# Nanobody mutations against a BrnT family toxin

The starting design is a 118-residue nanobody that sets all three binding loops (CDRs) against a BrnT family toxin from the Telluria group.

Target: MTIYTWDEAKRKTNLRKHGLDFADAPEVLEDSRSYSTEDTRYHYSERRFLTVGFSQGKEVAVIYAEQQNGIRIISFRKASRIERRVLLGA

Starting design: EVQLVESGGGLVQPGGSLRLSCAASGFTFSNYWMSWVRQAPGKGLEWIGRIFLSGYPFYNPSLKSLVTISRDNSKNTLYLQMNSLRAEDTATYYCARHKVAPDRPDYWGQGTTVTVSS

Folding the sequences together gives this model.
Amino acid sequence: MTIYTWDEAKRKTNLRKHGLDFADAPEVLEDSRSYSTEDTRYHYSERRFLTVGFSQGKEVAVIYAEQQNGIRIISFRKASRIERRVLLGA
Amino acid sequence: EVQLVESGGGLVQPGGSLRLSCAASGFTFSNYWMSWVRQAPGKGLEWIGRIFLSGYPFYNPSLKSLVTISRDNSKNTLYLQMNSLRAEDTATYYCARHKVAPDRPDYWGQGTTVTVSS
Repeated sequence: MTIYTWDEAKRKTNLRKHGLDFADAPEVLEDSRSYSTEDTRYHYSERRFLTVGFSQGKEVAVIYAEQQNGIRIISFRKASRIERRVLLGA
Repeated sequence: EVQLVESGGGLVQPGGSLRLSCAASGFTFSNYWMSWVRQAPGKGLEWIGRIFLSGYPFYNPSLKSLVTISRDNSKNTLYLQMNSLRAEDTATYYCARHKVAPDRPDYWGQGTTVTVSS
């Protein structure tokens, strides 16, 4: 069973900024329509990964890090134009 | 097409060690969680463990001391190292592919058989 964690301060900031609650991110990650890849667009201090999928009918992206027995959610936002094209064209 | 081909099975004596390999092709290996599952004769499937995109493994607690799962993304290969083998470890061993987070695999290999016997 995958364990999901996050920083509560970041959860609140993300909700204000993007209108998306980290508590809803696990549904995106577990949806069979989603795709995942390593996020290499920036130099992070830890490896980060990206899953693009759906939340409440909208295309979204979850940014996360992997930990011993789970996933730490870092950001939850609307999918970019490119991410949507890959998701919907799949 | 997606293919997963296990190898490295065979006969091993109790107390011995064995390394199984799973060669993956037809997909971007580095973008998927992978797992090992086994089935002893006449028994159901037993999950051994999963390996994340980052290479961190997560194991069935009852098997954690006996196994090590690793991956080599440059070779598209998943590995299972087994130590201190006993007769009860006799089984067909399967590798399986997962999307990130889902609770079940979407593709399976054909399996490789390990027999632990004197």

Numbering is sequential along each chain, not an antibody scheme. CDR1 meets target Ser36, Thr37, Glu66 and Ile71. CDR2 gathers around target Glu66, Phe49 and the loop carrying Asn69, while CDR3 reaches the target stretch from Leu29 to Ser36.

All structures and effects here are computed, by comparing predicted interfaces, rather than measured. Each mutant is built on and compared with the template, the best design so far.

## Serine 54 to alanine and proline 57 to threonine

Suppose someone makes both mutations. Is that an upgrade for binding?

Prediction: Yes, an upgrade. Ala54 gives up serine's hydrogen bond to target Arg47 and its side-chain bond to target Glu66, but keeps its packing and backbone bond to Glu66. Where proline only grazes target Gln68, the Thr57 backbone hydrogen-bonds to it. Neither mutation can be credited alone, and both enter the template.

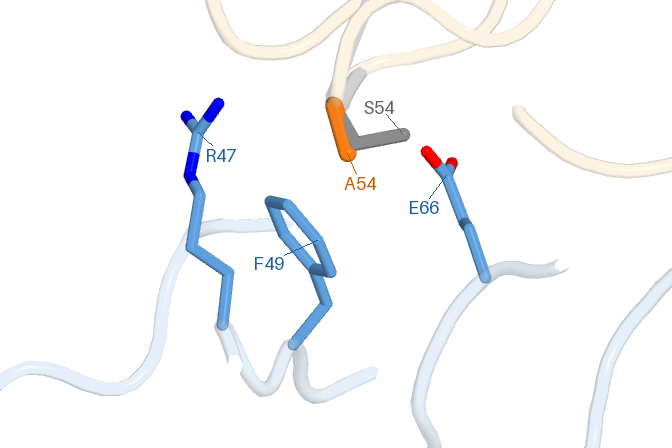
Serine 54 (old side chain, gray) to alanine (new, orange), with target Arg47, Phe49 and Glu66 (blue). Dashes in these pictures mark polar contacts in a single prediction; the text goes by what most predictions agree on, which may be fewer bonds.

## Asparagine 31 to tyrosine

Would tyrosine here make binding worse or better?

Prediction: Much worse. Asn31 hydrogen-bonds to the backbone of target Ser36 and rests against Ser36 and Thr37. The mutant has no reliable placement, perhaps because a large ring cannot fit so close to that strand.

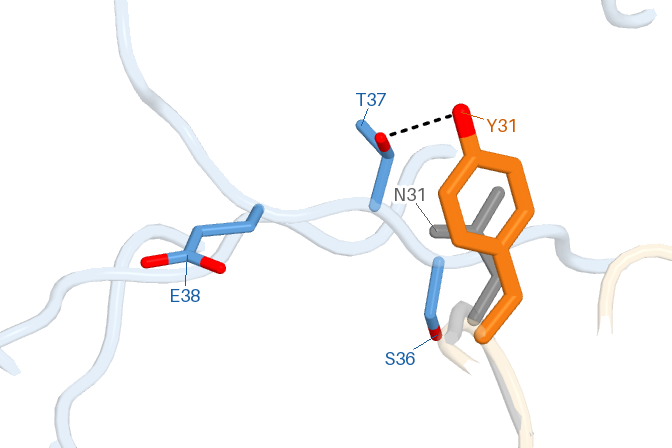
Asparagine 31 to tyrosine, with target Ser36, Thr37 and Glu38.

## Tryptophan 33 to phenylalanine

True or false: this mutation costs some binding.

Prediction: True, much is lost. Trp33 hydrogen-bonds to target Glu66 and leans on target Ile71. The mutant's position is uncertain, but phenylalanine's smaller ring and lack of a hydrogen-bond donor are likely causes.

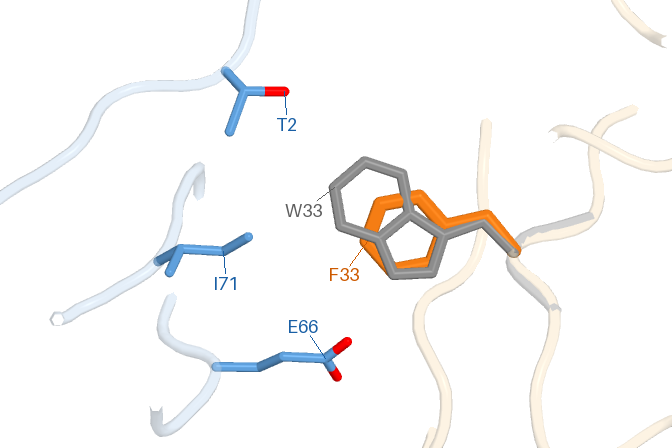
Tryptophan 33 to phenylalanine, overlaid on the template's pose, with target Thr2, Glu66 and Ile71.

## Leucine 53 to tryptophan

Is binding lost with tryptophan here?

Prediction: Yes, it declines sharply. Leu53 nestles against target Phe49 and Glu66, and its backbone bonds to Glu66. No dependable pose emerges for the mutant, suggesting that this spot suits leucine's compact, nonpolar shape.

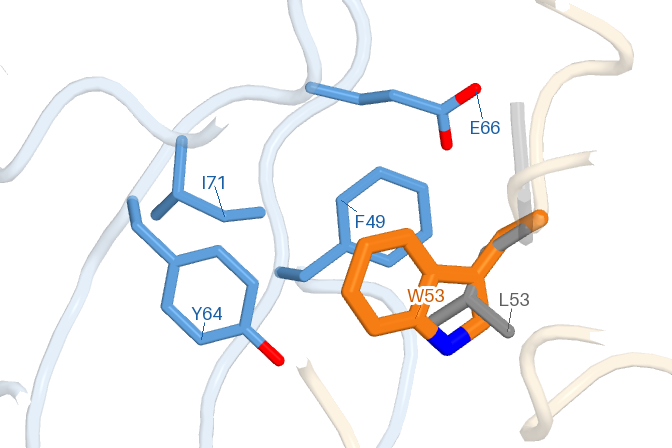
Leucine 53 to tryptophan, with target Phe49, Tyr64 and Glu66.

## Phenylalanine 52 to arginine

Suppose arginine is swapped in. Is that an upgrade?

Prediction: No, a large downgrade. Phe52 lies across target Glu66, Asn69 and Gly70, whereas the mutant cannot be placed with confidence. Despite the nearby glutamate, this position may prefer nonpolar packing to a positive charge.

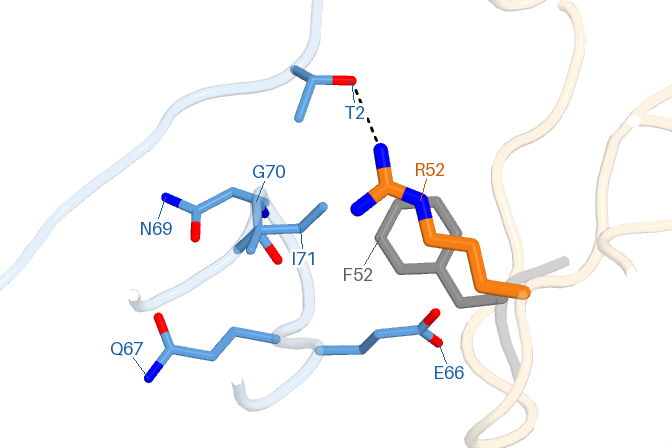
Phenylalanine 52 to arginine, with target Glu66, Asn69 and Gly70.

## Phenylalanine 52 to methionine

Hypothetically, would methionine make binding worse or better?

Prediction: Better. Met52 keeps the contact with target Glu66 and drops those with Asn69 and Gly70. The contacts alone do not explain the gain, though a flexible nonpolar chain may settle more easily than a ring. Met52 joins the template.

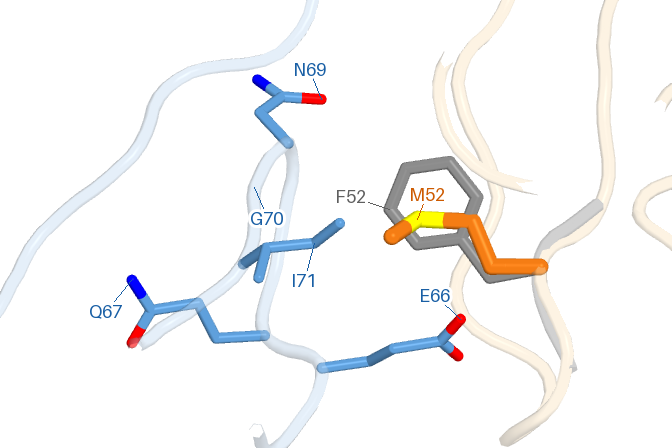
Phenylalanine 52 to methionine, with target Glu66, Asn69 and Gly70.

## Tryptophan 33 to tyrosine

True or false: tyrosine here weakens binding.

Prediction: True, binding weakens. Tyr33 keeps a hydrogen bond to target Glu66 but loses target Ile71, and binder Val100 parts from target Ser36 and Tyr64. The retained bond may be why tyrosine costs less than phenylalanine.

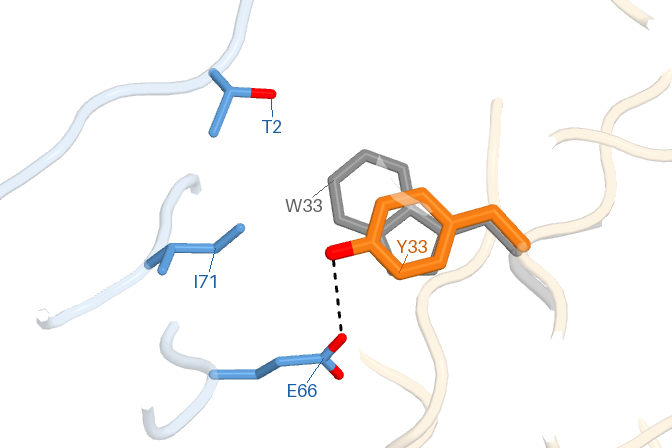
Tryptophan 33 to tyrosine, with target Thr2, Glu66 and Ile71.

## Phenylalanine 58 to asparagine

Is binding lost with this mutation?

Prediction: No, it is gained. The ring's packing against target Asn69 gives way to a hydrogen bond from Asn58 to the backbone of target Gln68. An amide appears to suit this polar loop better, and Asn58 is carried forward.

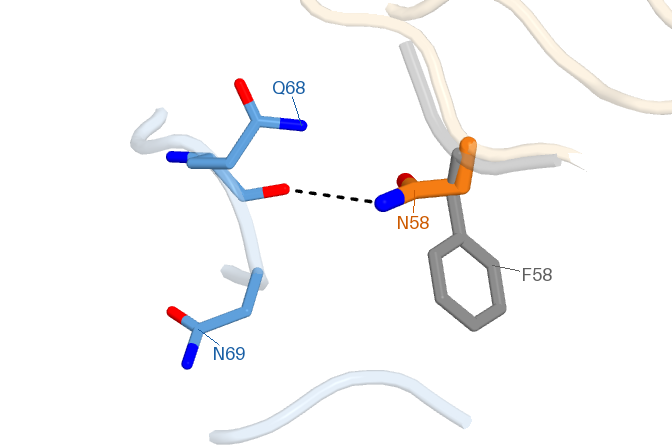
Phenylalanine 58 to asparagine, with target Gln68 and Asn69.

## Leucine 53 to aspartate and valine 100 to threonine

Suppose both go in together. Would that upgrade binding?

Prediction: No, it is a steep downgrade. Leu53 touches target Phe49 and Glu66, and Val100 touches target Ser36 and Tyr64. The mutant has no trustworthy pose. Both nonpolar side chains turn polar, and aspartate may repel Glu66, but the two effects cannot be separated.

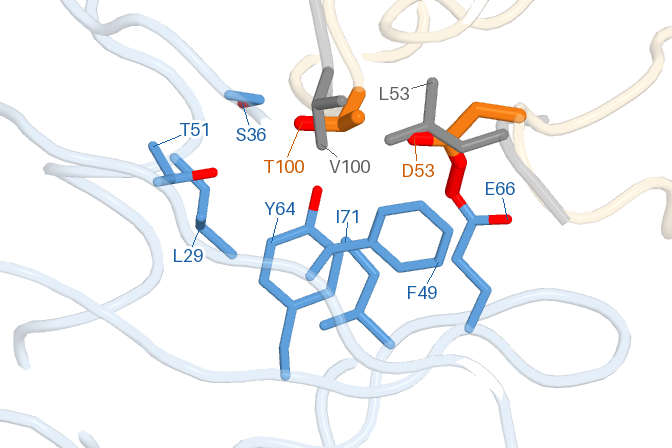
Leucine 53 to aspartate and valine 100 to threonine, with target Ser36, Phe49, Tyr64 and Glu66.

## Tryptophan 33 to phenylalanine, alongside Met52 and Asn58

On this template, would phenylalanine make binding worse or better?

Prediction: Far worse. Phe33 only brushes target Glu66, losing the hydrogen bond and the contact with target Ile71. Binder Asn58 also loses its bond to target Gln68, and a new bond from binder Arg50 to target Thr2 evidently fails to compensate.

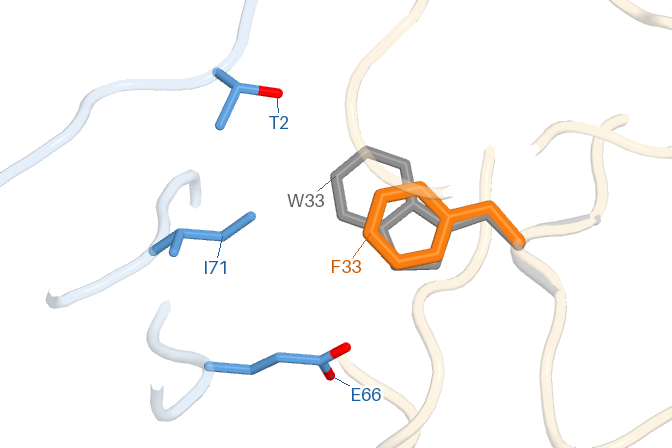
Tryptophan 33 to phenylalanine, with target Thr2, Glu66 and Ile71.

## Valine 100 to isoleucine

True or false: isoleucine here costs binding.

Prediction: True, binding drops. Ile100 keeps target Ser36 but loses Tyr64, and binder Ala101 leaves target Leu29. Although binder Arg50 and Ala54 pick up target Thr2 and Arg47 respectively, the extra carbon seems to disturb CDR3's fit.

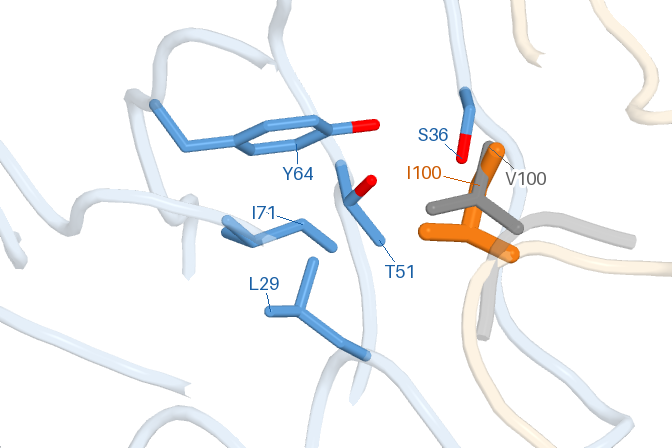
Valine 100 to isoleucine, with target Leu29, Ser36 and Tyr64.

## Methionine 52 to tyrosine

Is binding lost with tyrosine here?

Prediction: Yes, it declines. Tyr52 keeps target Glu66 and adds Asn69, but binder Asn58 loses its bond to target Gln68. As with phenylalanine, a rigid ring seems to fit less well than methionine.

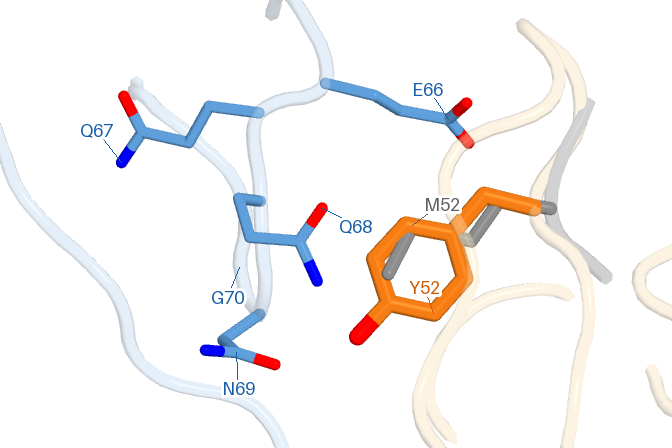
Methionine 52 to tyrosine, with target Glu66, Gln68 and Asn69.

## Asparagine 58 to glutamine

Suppose glutamine takes this place. Is that an upgrade?

Prediction: No, more of a wash. Both amides hydrogen-bond to the backbone of target Gln68, so the extra length appears to matter little. The template keeps Asn58.

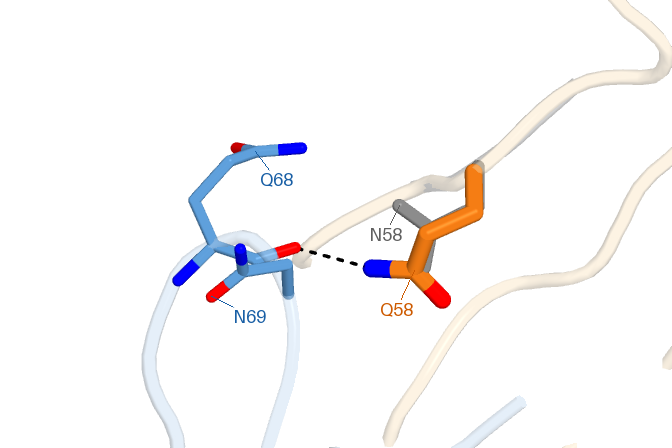
Asparagine 58 to glutamine, with target Gln68 and Asn69.

## Leucine 53 to histidine

Hypothetically, would histidine bind worse or better?

Prediction: Much worse. His53 retains leucine's contacts with target Phe49 and Glu66 and adds a hydrogen bond to Glu66. However, binder Asn58 loses target Gln68, and binder Val100 loses target Ser36 and Tyr64. Accommodating the ring may unsettle the wider interface.

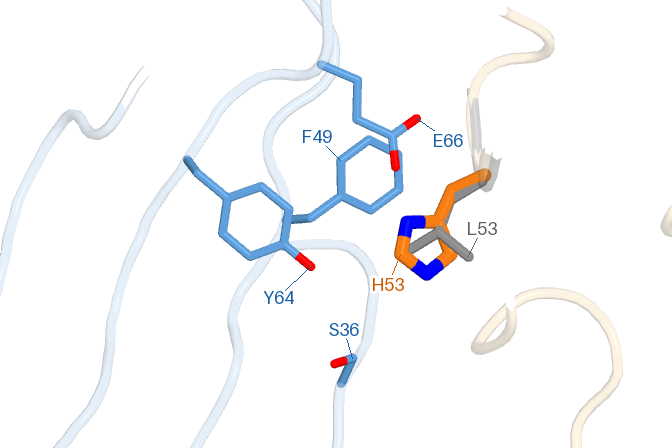
Leucine 53 to histidine, with target Phe49, Tyr64 and Glu66.

## Methionine 52 to lysine and alanine 101 to asparagine

True or false: this pair costs binding.

Prediction: True, a great deal. Lys52 stays against target Glu66 and adds bonds to the backbones of Gln67 and Gln68. Asn101 makes no lasting contact where alanine meets target Leu29 and Glu30, and binder Val100 leaves target Ser36 and Tyr64. A loosened CDR3 may be responsible, but neither mutation is tested alone.

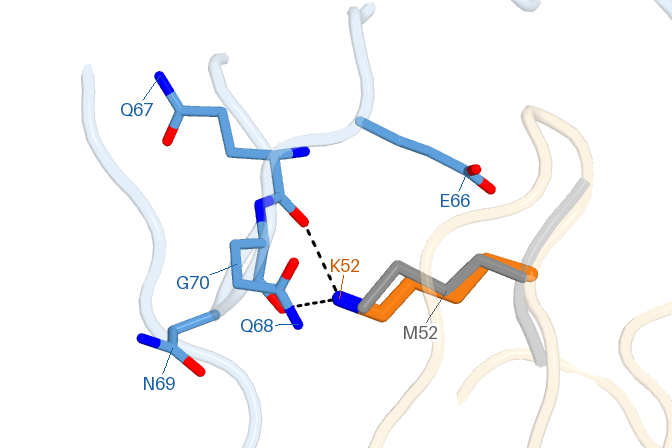
Methionine 52 to lysine, with target Glu66, Gln67 and Gln68.

## Proline 102 to asparagine

Is binding lost with asparagine here?

Prediction: No, it is gained. Pro102 rests on target Glu30, while Asn102 only skims target Glu30 and Ser32. These contacts do not account for the gain; removing proline's constraint might let CDR3 relax. Asn102 enters the template.

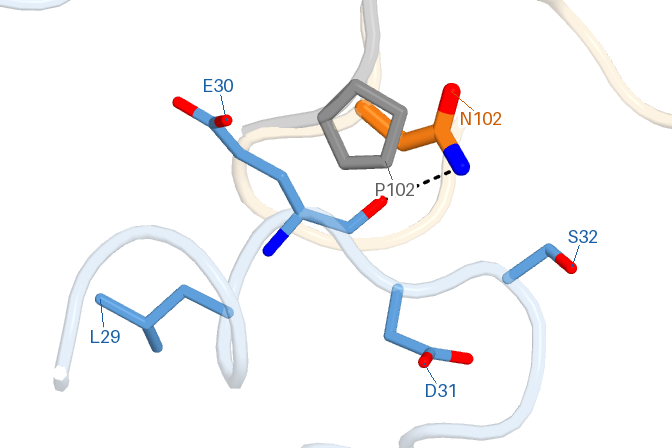
Proline 102 to asparagine, with target Glu30 and Ser32.

## Tyrosine 56 to arginine

Suppose arginine replaces this ring. Is that an upgrade?

Prediction: No, a major downgrade. Tyr56 lies along target Glu66, Gln67 and Gln68. Arg56 bonds to the Glu66 backbone but packs only against Gln67, and binder Ala54 shifts its packing from target Glu66 to Arg47. The ring's broad coverage seems worth more than the new bond.

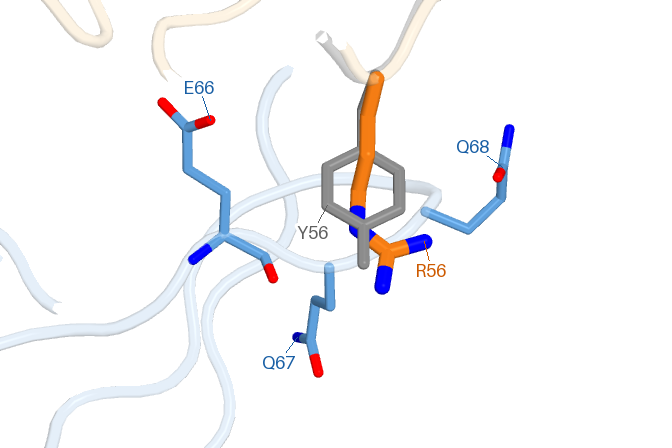
Tyrosine 56 to arginine, with target Glu66, Gln67 and Gln68.

## Valine 100 to leucine

Would leucine make binding worse or better?

Prediction: Worse. Leu100 keeps target Tyr64 but trades Ser36 for Leu29. Binder Lys99 loses its bond to target Ser34, binder Ala101 exchanges packing against Leu29 for a backbone bond, and binder Arg50 bonds to target Thr2. A larger side chain again appears to displace CDR3.

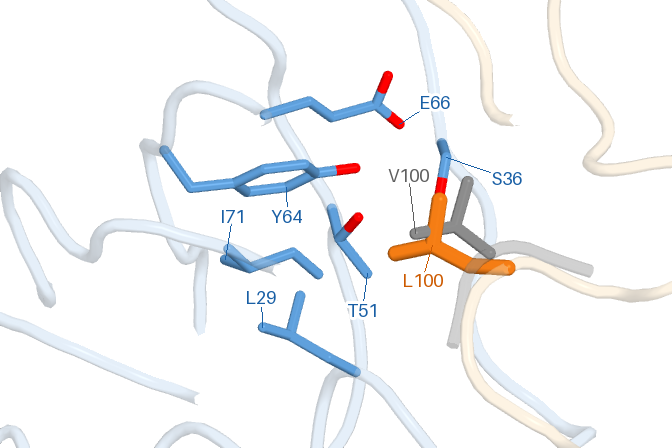
Valine 100 to leucine, with target Leu29, Ser36 and Tyr64.

## What this target wants from a binder

The best design carries serine 54 to alanine, proline 57 to threonine, phenylalanine 52 to methionine, phenylalanine 58 to asparagine and proline 102 to asparagine. It is predicted to bind far better than the start, with a confidently modelled interface.

Final design: EVQLVESGGGLVQPGGSLRLSCAASGFTFSNYWMSWVRQAPGKGLEWIGRIMLAGYTNYNPSLKSLVTISRDNSKNTLYLQMNSLRAEDTATYYCARHKVANDRPDYWGQGTTVTVSS

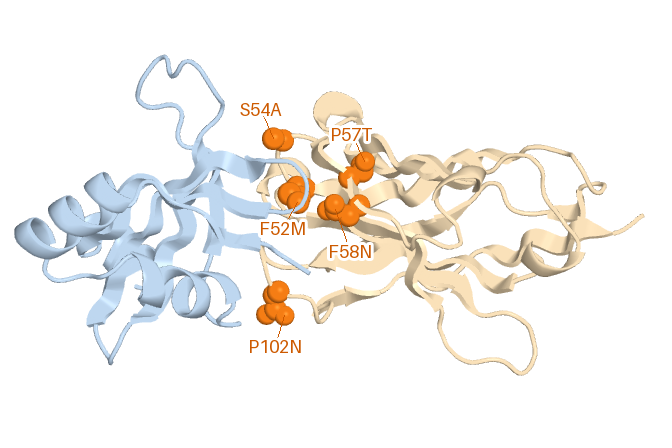
The final complex, with the target pale blue, the binder pale orange and side chains that differ from the start as orange spheres.

The predictions favor a binder that surrounds target Glu66 with uncharged side chains: tryptophan at 33 to donate a hydrogen bond and reach target Ile71, flexible methionine at 52, leucine at 53 against target Phe49, and tyrosine at 56. Ala54 and Thr57 are favored as a pair. An amide is preferred at 58, although its bond to target Gln68 is not among the final model's contacts.

Elsewhere, they favor binder Asn31 against the target's Ser36 strand, compact Val100 between target Ser36 and Tyr64, and asparagine over proline at 102. Binder Lys99 bonds to the target backbone at Ser32 and Ser34, but its alternatives are untested.

They disfavor tyrosine at binder position 31, smaller rings at 33, rings at 52 or 53, arginine at 52 or 56, and extra bulk at 100. An added hydrogen bond is no assurance of better predicted binding when packing is lost elsewhere.